# Fitting a minibinder to an acidic acyl carrier protein

A surface that mixes carboxylates with exposed hydrocarbon poses an awkward problem: a binder has to cover the greasy parts without stripping water from charges that it cannot pair. That was the situation on the acyl carrier protein of Coprothermobacter proteolyticus, the target of this 68-residue minibinder.

Target sequence: MEREKIFQELKNILKDTVTVEEEEITMESDLVNDLNLDSLDLVDLALSVEQVFGFEFSDEQLQQIKTVKDVVDIIESNLYTK

Starting binder: PPYPGVSEEEQAEYEIEQLRIGRALKRGEDREEVFRRAEDLLKEVKEAGFLDPMVINALEQIMVMAAQ

A model of the two together, with the target as the first chain:
């Protein structure tokens, strides 16, 4: 799955999981500071991403995620390890 | 900002444990155990001076949700 398709799927997950507008979501968006997610929102987002893309985040990966791009990078890395 | 007396490794460990407890809550694990883990970590971070609002607020919210 190409990065642009991963990004579009992630945008859909964000809109369904948290209160954000599509216009706020860019690759550079900071999940906490730009999109106003709190820690439990991040957990909810992670669980939704895991279900859609079929992998599990480590706790260390979750702690290190800051931007939308960070999530896309992790998704992409898990898709290419098959 | 840095928290005096709390190393970067200690900060990361607190953040990771808080995320583990949050995941346990959202996965429907034992609520009494989730509550206790959140309460213990909240006490630990306060005693250490790691007063990060994001971590503290999350632990307090977890305790409220686990008690319902």
């Amino acid at each position: 799955m190409e990065r642009e398709k991963i990004f579009q799927e992630l945008k859909n997950i964000l809109k369904d999981t948290v209160t954000v507008e599509e216009e706020e979501i860019t690759m550079e968006s900071d999940l906490v500071n730009d999109l106003n997610l709190d820690s439990l929102d991040l957990v909810d987002l992670a669980l939704s991403v895991e279900q859609v893309f079929g992998f599990e985040f480590s706790d260390e990966q979750l702690q290190q995620i800051k931007t939308v791009k960070d999530v896309v990078d992790i998704i992409e890395s898990n898709l290419y390890t098959k | 900002p840095p928290y005096p007396g709390v190393s970067e490794e200690e900060q990361a460990e607190y953040e990771i444990e808080q995320l583990r407890i949050g995941r346990a809550l959202k996965r429907g694990e034992d609520r009494e155990e989730v509550f206790r883990r959140a309460e213990d970590l909240l006490k630990e971070v306060k005693e250490a001076g790691f007063l990060d609002p994001m971590v503290i607020n999350a632990l307090e919210q977890i305790m409220v949700m686990a008690a319902q």

All structures and effects on binding here came from computation, not experiment. A script chose each candidate's mutations and applied them to the template, meaning the best design so far.

## 1. G22E+R23A+M65F

Binder R23, in helix 1, lay against target V43 and L62, formed salt bridges with E50 and D59, and hydrogen-bonded to the F57 backbone. Binder G22 grazed target L40 and V43, while M65, in binder helix 3, only brushed that leucine.

This candidate was predicted to bind far less tightly. It could not be docked reliably, so the new contacts were unknown. Losing the well-connected arginine was a plausible cause, although no mutation was isolated.

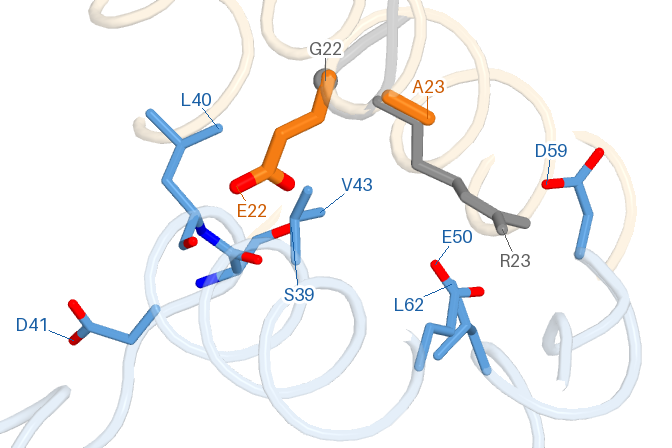
R23A and G22E laid onto the earlier pose near target L40, V43, E50 and D59, with old side chains gray, new ones orange and target residues blue. These views use one predicted model apiece and draw its polar contacts as dashes; the description keeps to bonds found in a majority of the models.

## 2. R23G+M54Q

Binder R23, the partner of target E50 and D59, changed along with M54, which reached from binder helix 3 to target V32, D38 and S39.

The modelled complex was much less stable, and no trustworthy arrangement emerged. Glycine removes the side chain and tends to loosen helices, while glutamine is more polar than methionine, so either could have hurt.

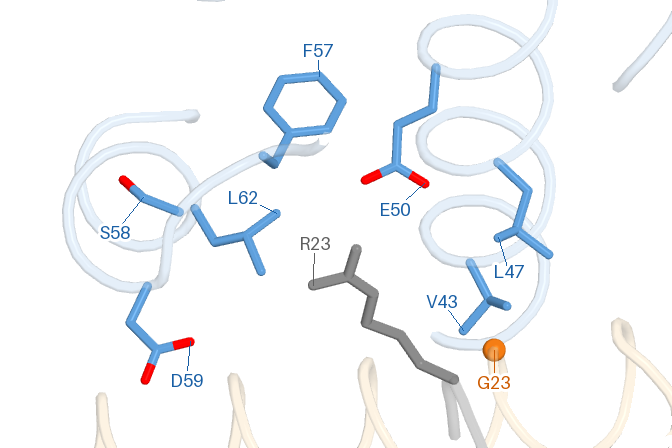
R23G beside target V43, E50, D59 and L62.

## 3. R23Y

Here binder R23 changed alone, in its position between target V43, L62 and the carboxylates of E50 and D59.

Predicted affinity went up, and this became the template. Y23 rested against target V43, A46, L47 and E50, hydrogen-bonding to E50. The ring probably suited that hydrocarbon patch while its hydroxyl satisfied the acid at the edge.

The neighbors adjusted too. Binder R20 gained a hydrogen bond to the target F57 backbone, and binder I16 reached target D59 and L62. Binder E15 lost its bond to target Q63, and binder L19 left target L62 and Q63.

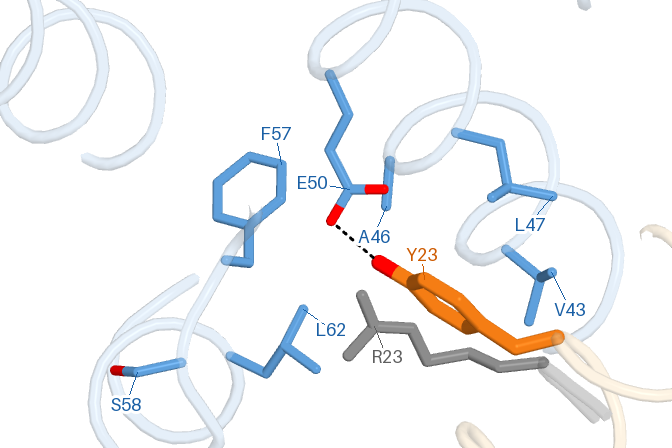
R23Y among target V43, A46, L47 and E50.

## 4. R20E+Y23F

Binder R20 held target D59 through a salt bridge and the F57 backbone through a hydrogen bond, while binder Y23 was bonded to target E50.

Following these mutations, the binder was expected to hold the target less tightly. F23 touched target V43, A46, L47 and L62 but had no hydroxyl for E50, and binder E20 placed a negative charge near target D59. Repulsion and the missing bonds may both have contributed.

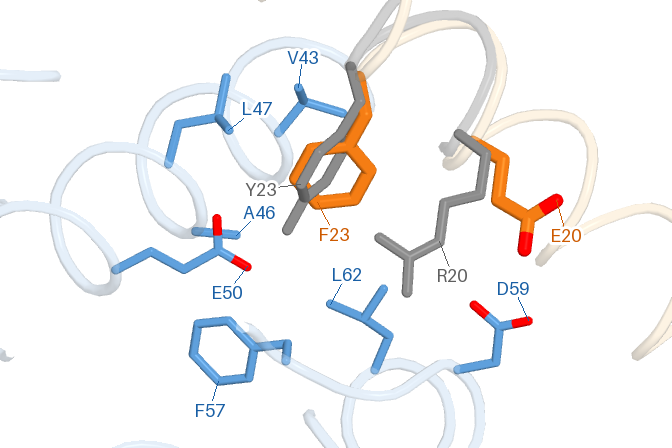
Y23F and R20E with target V43, L47, E50 and D59.

## 5. I16V+G22I

Along binder helix 1, I16 contacted target D59, L62 and Q63, whereas G22 hardly reached target L40 and V43.

The computed complex was more stable, and both mutations were carried forward. V16 kept target D59 and Q63, and I22 covered target S39, L40 and V43. Binder L19 also settled against target S39 and V43, and binder M65 replaced binder I62 on target L40, although binder Y23 lost target A46 and binder K26 lost target V43. Filling the space above the glycine seemed the likelier benefit, but neither mutation was tested alone.

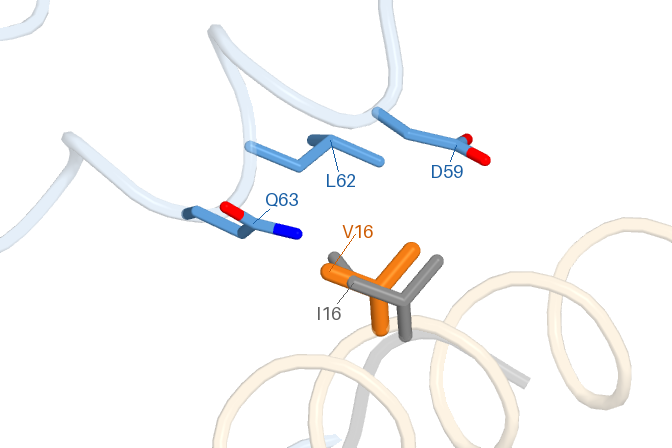
I16V next to target D59, L62 and Q63.

## 6. P2N

Binder P2 sat in the N-terminal loop, without any lasting contact with the target.

Predicted affinity stayed about level, and the template was retained. The asparagine found no steady partner either, which probably explained the indifference.

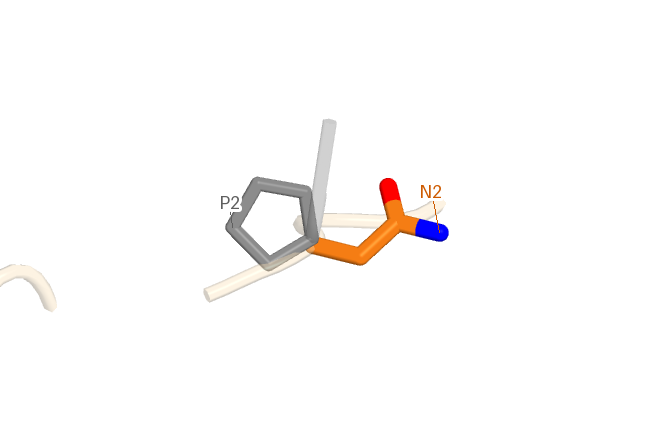
P2N, with no target residue near enough to draw.

## 7. I22L

Binder I22, lying across target S39, L40 and V43, was exchanged for its isomer.

The binder was predicted to grip much more weakly. L22 kept target L40 and V43 but lost S39. Binder K26 stopped packing against target D44, and binder M65 left target L40. New contacts from binder V16 and Y23 to target L62 and A46, respectively, did not compensate. Shape apparently mattered: isoleucine branches closer to the backbone, which may have fitted this spot better.

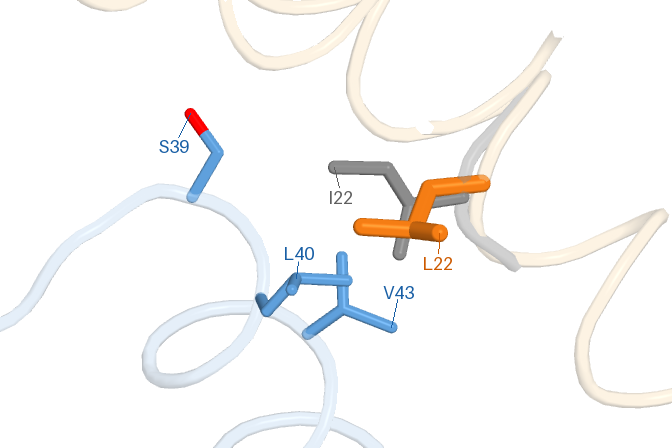
I22L facing target S39, L40 and V43.

## 8. Q18L+R20Y+K26N

Three polar links from binder helix 1 were involved: Q18 to target S39, R20 to target D59 and F57, and K26 to target D44. The lysine also leaned on target L47.

The modelled complex lost a great deal of stability and had no dependable geometry. Removing two positive charges that paired with target acids was a reasonable suspect, though blame could not be divided.

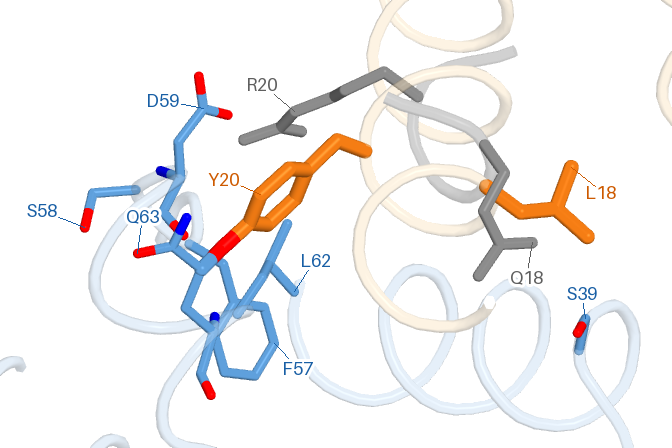
R20Y and Q18L near target S39, F57 and D59.

## 9. A12F+V16K

Binder A12 and V16, a helical turn apart, both touched target Q63, and the valine also met target D59.

Computed affinity dropped sharply. F12 contacted target E60 and Q63, with a backbone hydrogen bond to the latter, while K16 touched target D59 without forming a salt bridge. Binder Y23 gained target L62, but binder L19 lost target S39 and V43, and binder R20 lost its bond to target F57. The larger side chains may have levered the helix out of its seat.

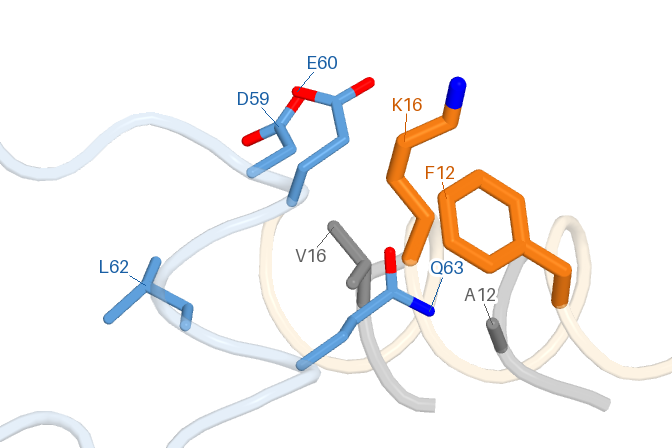
V16K and A12F with target D59, E60 and Q63.

## 10. V16A+L19A+I22L

These binder residues formed a nonpolar stripe along helix 1, with V16 on target D59 and Q63, L19 on target S39 and V43, and I22 on target S39, L40 and V43.

Far looser binding was predicted, and the binder's placement was uncertain. I22L had already been costly alone, and the two alanines probably left less surface to pack with.

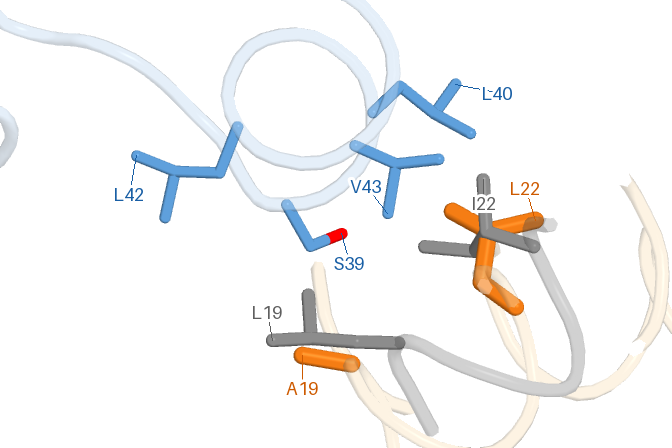
I22L and L19A opposite target S39, L40, L42 and V43.

## 11. A12Q+M54E+N57D

Binder A12 touched target Q63, binder M54 covered target V32, D38 and S39, and binder N57 had no regular partner.

The complex came out much less stable in the calculation, with no reliable structure to inspect. One possibility was that the acidic target repelled the two added carboxylates, particularly the one replacing methionine beside target D38.

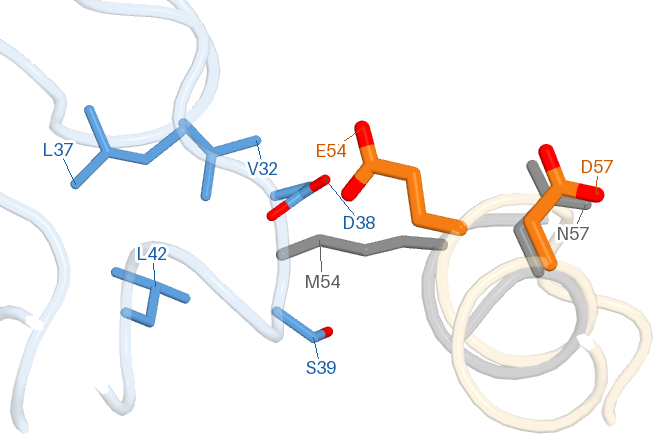
M54E and N57D laid onto the earlier pose near target V32, D38 and S39.

## 12. I22Q+Y23W+M54P

Binder I22 sat on target S39, L40 and V43, binder Y23 on target V43, L47 and E50, and binder M54 on target V32, D38 and S39.

Predicted affinity fell steeply, and no convincing binding mode was found. Any of the three could have been responsible: glutamine put a polar group at a packing position, tryptophan added bulk without tyrosine's hydroxyl, and proline restricted the backbone while removing methionine's reach.

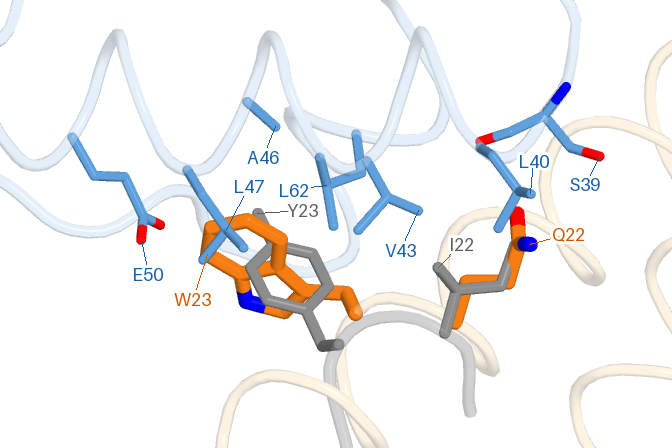
Y23W and I22Q among target L40, V43, L47 and E50.

## 13. P1S+E15R+M63R

Binder P1 lay in the terminal loop, E15 in helix 1 and M63 in helix 3. None touched the target consistently in the template.

This binder was predicted to bind more tightly, and all three mutations were kept. The new residues made no steady contacts either, and binder Q61 and M65 left target L40, so the contacts did not explain the gain. The net charge became three units more positive, which might have improved long-range attraction to the acidic target.

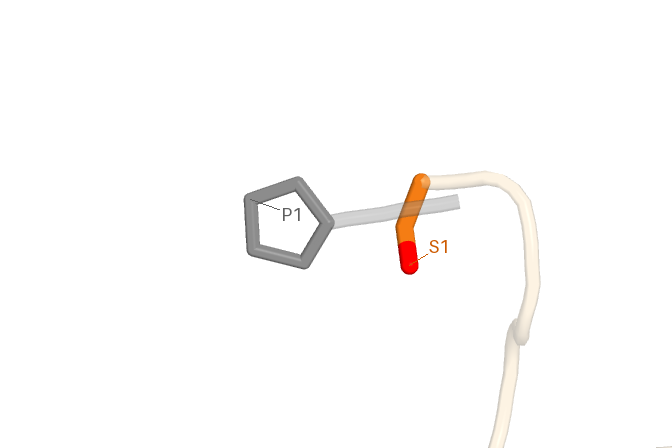
P1S, with the old binder laid onto the new pose and no target residue close enough to show.

## 14. R20Q

Binder R20 still paired with target D59 and donated a hydrogen bond to the target F57 backbone.

Following R20Q, the modelled complex was far less stable. Q20 hydrogen-bonded to target D59, but the salt bridge and backbone bond disappeared, and binder A12 lost target Q63. A shorter, neutral amide apparently could not do both of arginine's jobs.

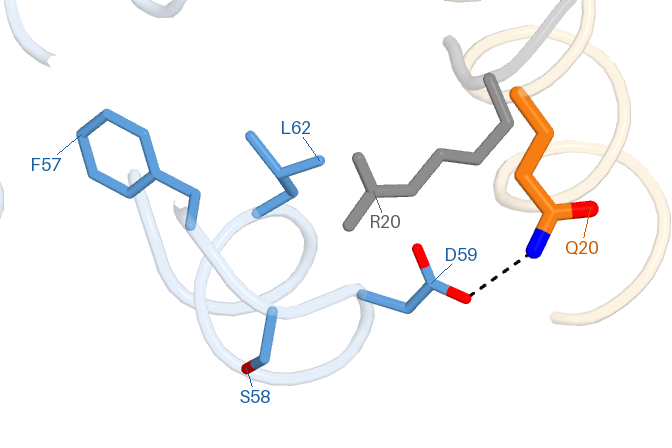
R20Q beside target F57, S58 and D59.

## 15. Q18L

Binder Q18, in helix 1, formed a hydrogen bond with target S39.

Predicted affinity went down. L18 only skimmed that serine, and binder L19 lost contact with it, although binder M54 gained a backbone hydrogen bond to it. The target's hydroxyl probably favored a polar partner at this position.

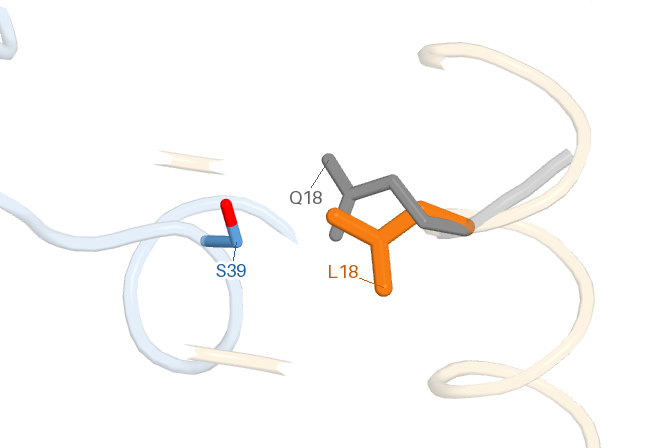
Q18L next to target S39.

## 16. Q18R+R20L+K26N

Binder Q18 was bonded to target S39, and binder R20 to target F57 and D59. Binder K26 stretched over target L40, V43 and L47 and formed a salt bridge with D44.

Much weaker binding was predicted, and the binder docked differently. R18 now paired with target D59, L20 lay on target S39 and V43, and N26 just reached target Q63. Moving the arginine may have encouraged the rearrangement, but its effect could not be separated from losing the lysine.

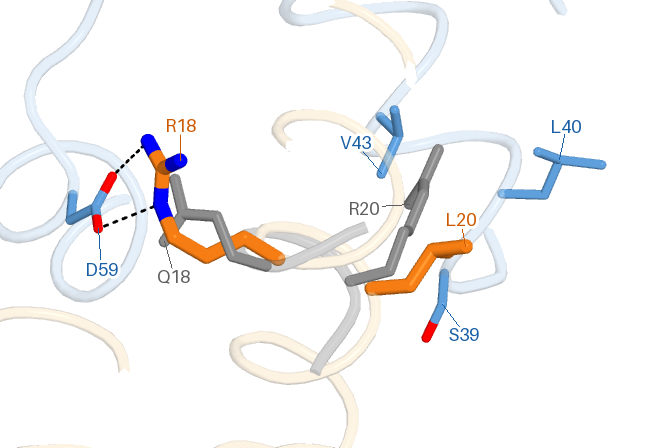
R20L and Q18R near target S39, V43 and D59, with the old binder laid onto the new pose.

## What the predictions favored

The best design was candidate 13, which carried P1S+E15R+I16V+G22I+R23Y+M63R. It had a confidently modelled interface and was predicted to bind far better than the start.

Final binder: SPYPGVSEEEQAEYRVEQLRIIYALKRGEDREEVFRRAEDLLKEVKEAGFLDPMVINALEQIRVMAAQ

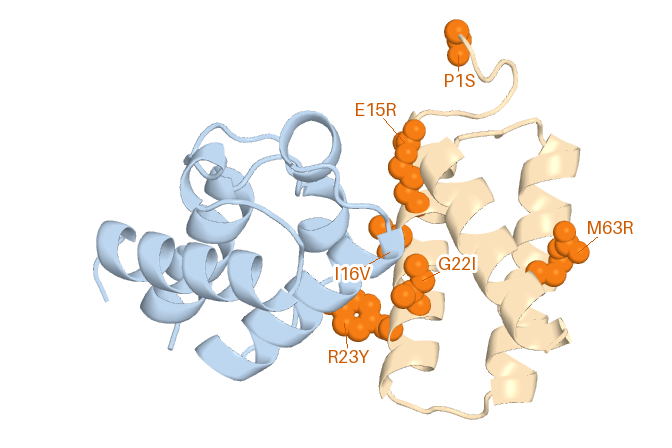
The final complex, with the target pale blue, the binder pale orange and side chains that differ from the start as orange spheres.

Binder helix 1 carried most of the interface. Over target S39, L40, V43 and L47, the predictions favored closely fitted hydrocarbon from binder L19, I22 and Y23. Position 22 preferred isoleucine to leucine, and position 23 preferred tyrosine to arginine, combining a ring with a hydrogen bond to target E50.

Around that patch, they favored complementary polar groups. Single mutations supported binder R20 for target D59 and the F57 backbone, and binder Q18 for target S39. Binder K26 and R27 formed salt bridges with target D44 and E50, respectively, although the lysine was never changed alone and the arginine never changed at all. Support for the binder's small A12 and V16 near target Q63, for its L19, and for its M54 by target V32 came only from combined mutations.

The predictions argued against neutralizing binder position 20, making 18 nonpolar or moving the branch at 22. More tentatively, they disfavored stripping the side chain from 23, crowding 12 and 16, and placing acids opposite the target's own carboxylates.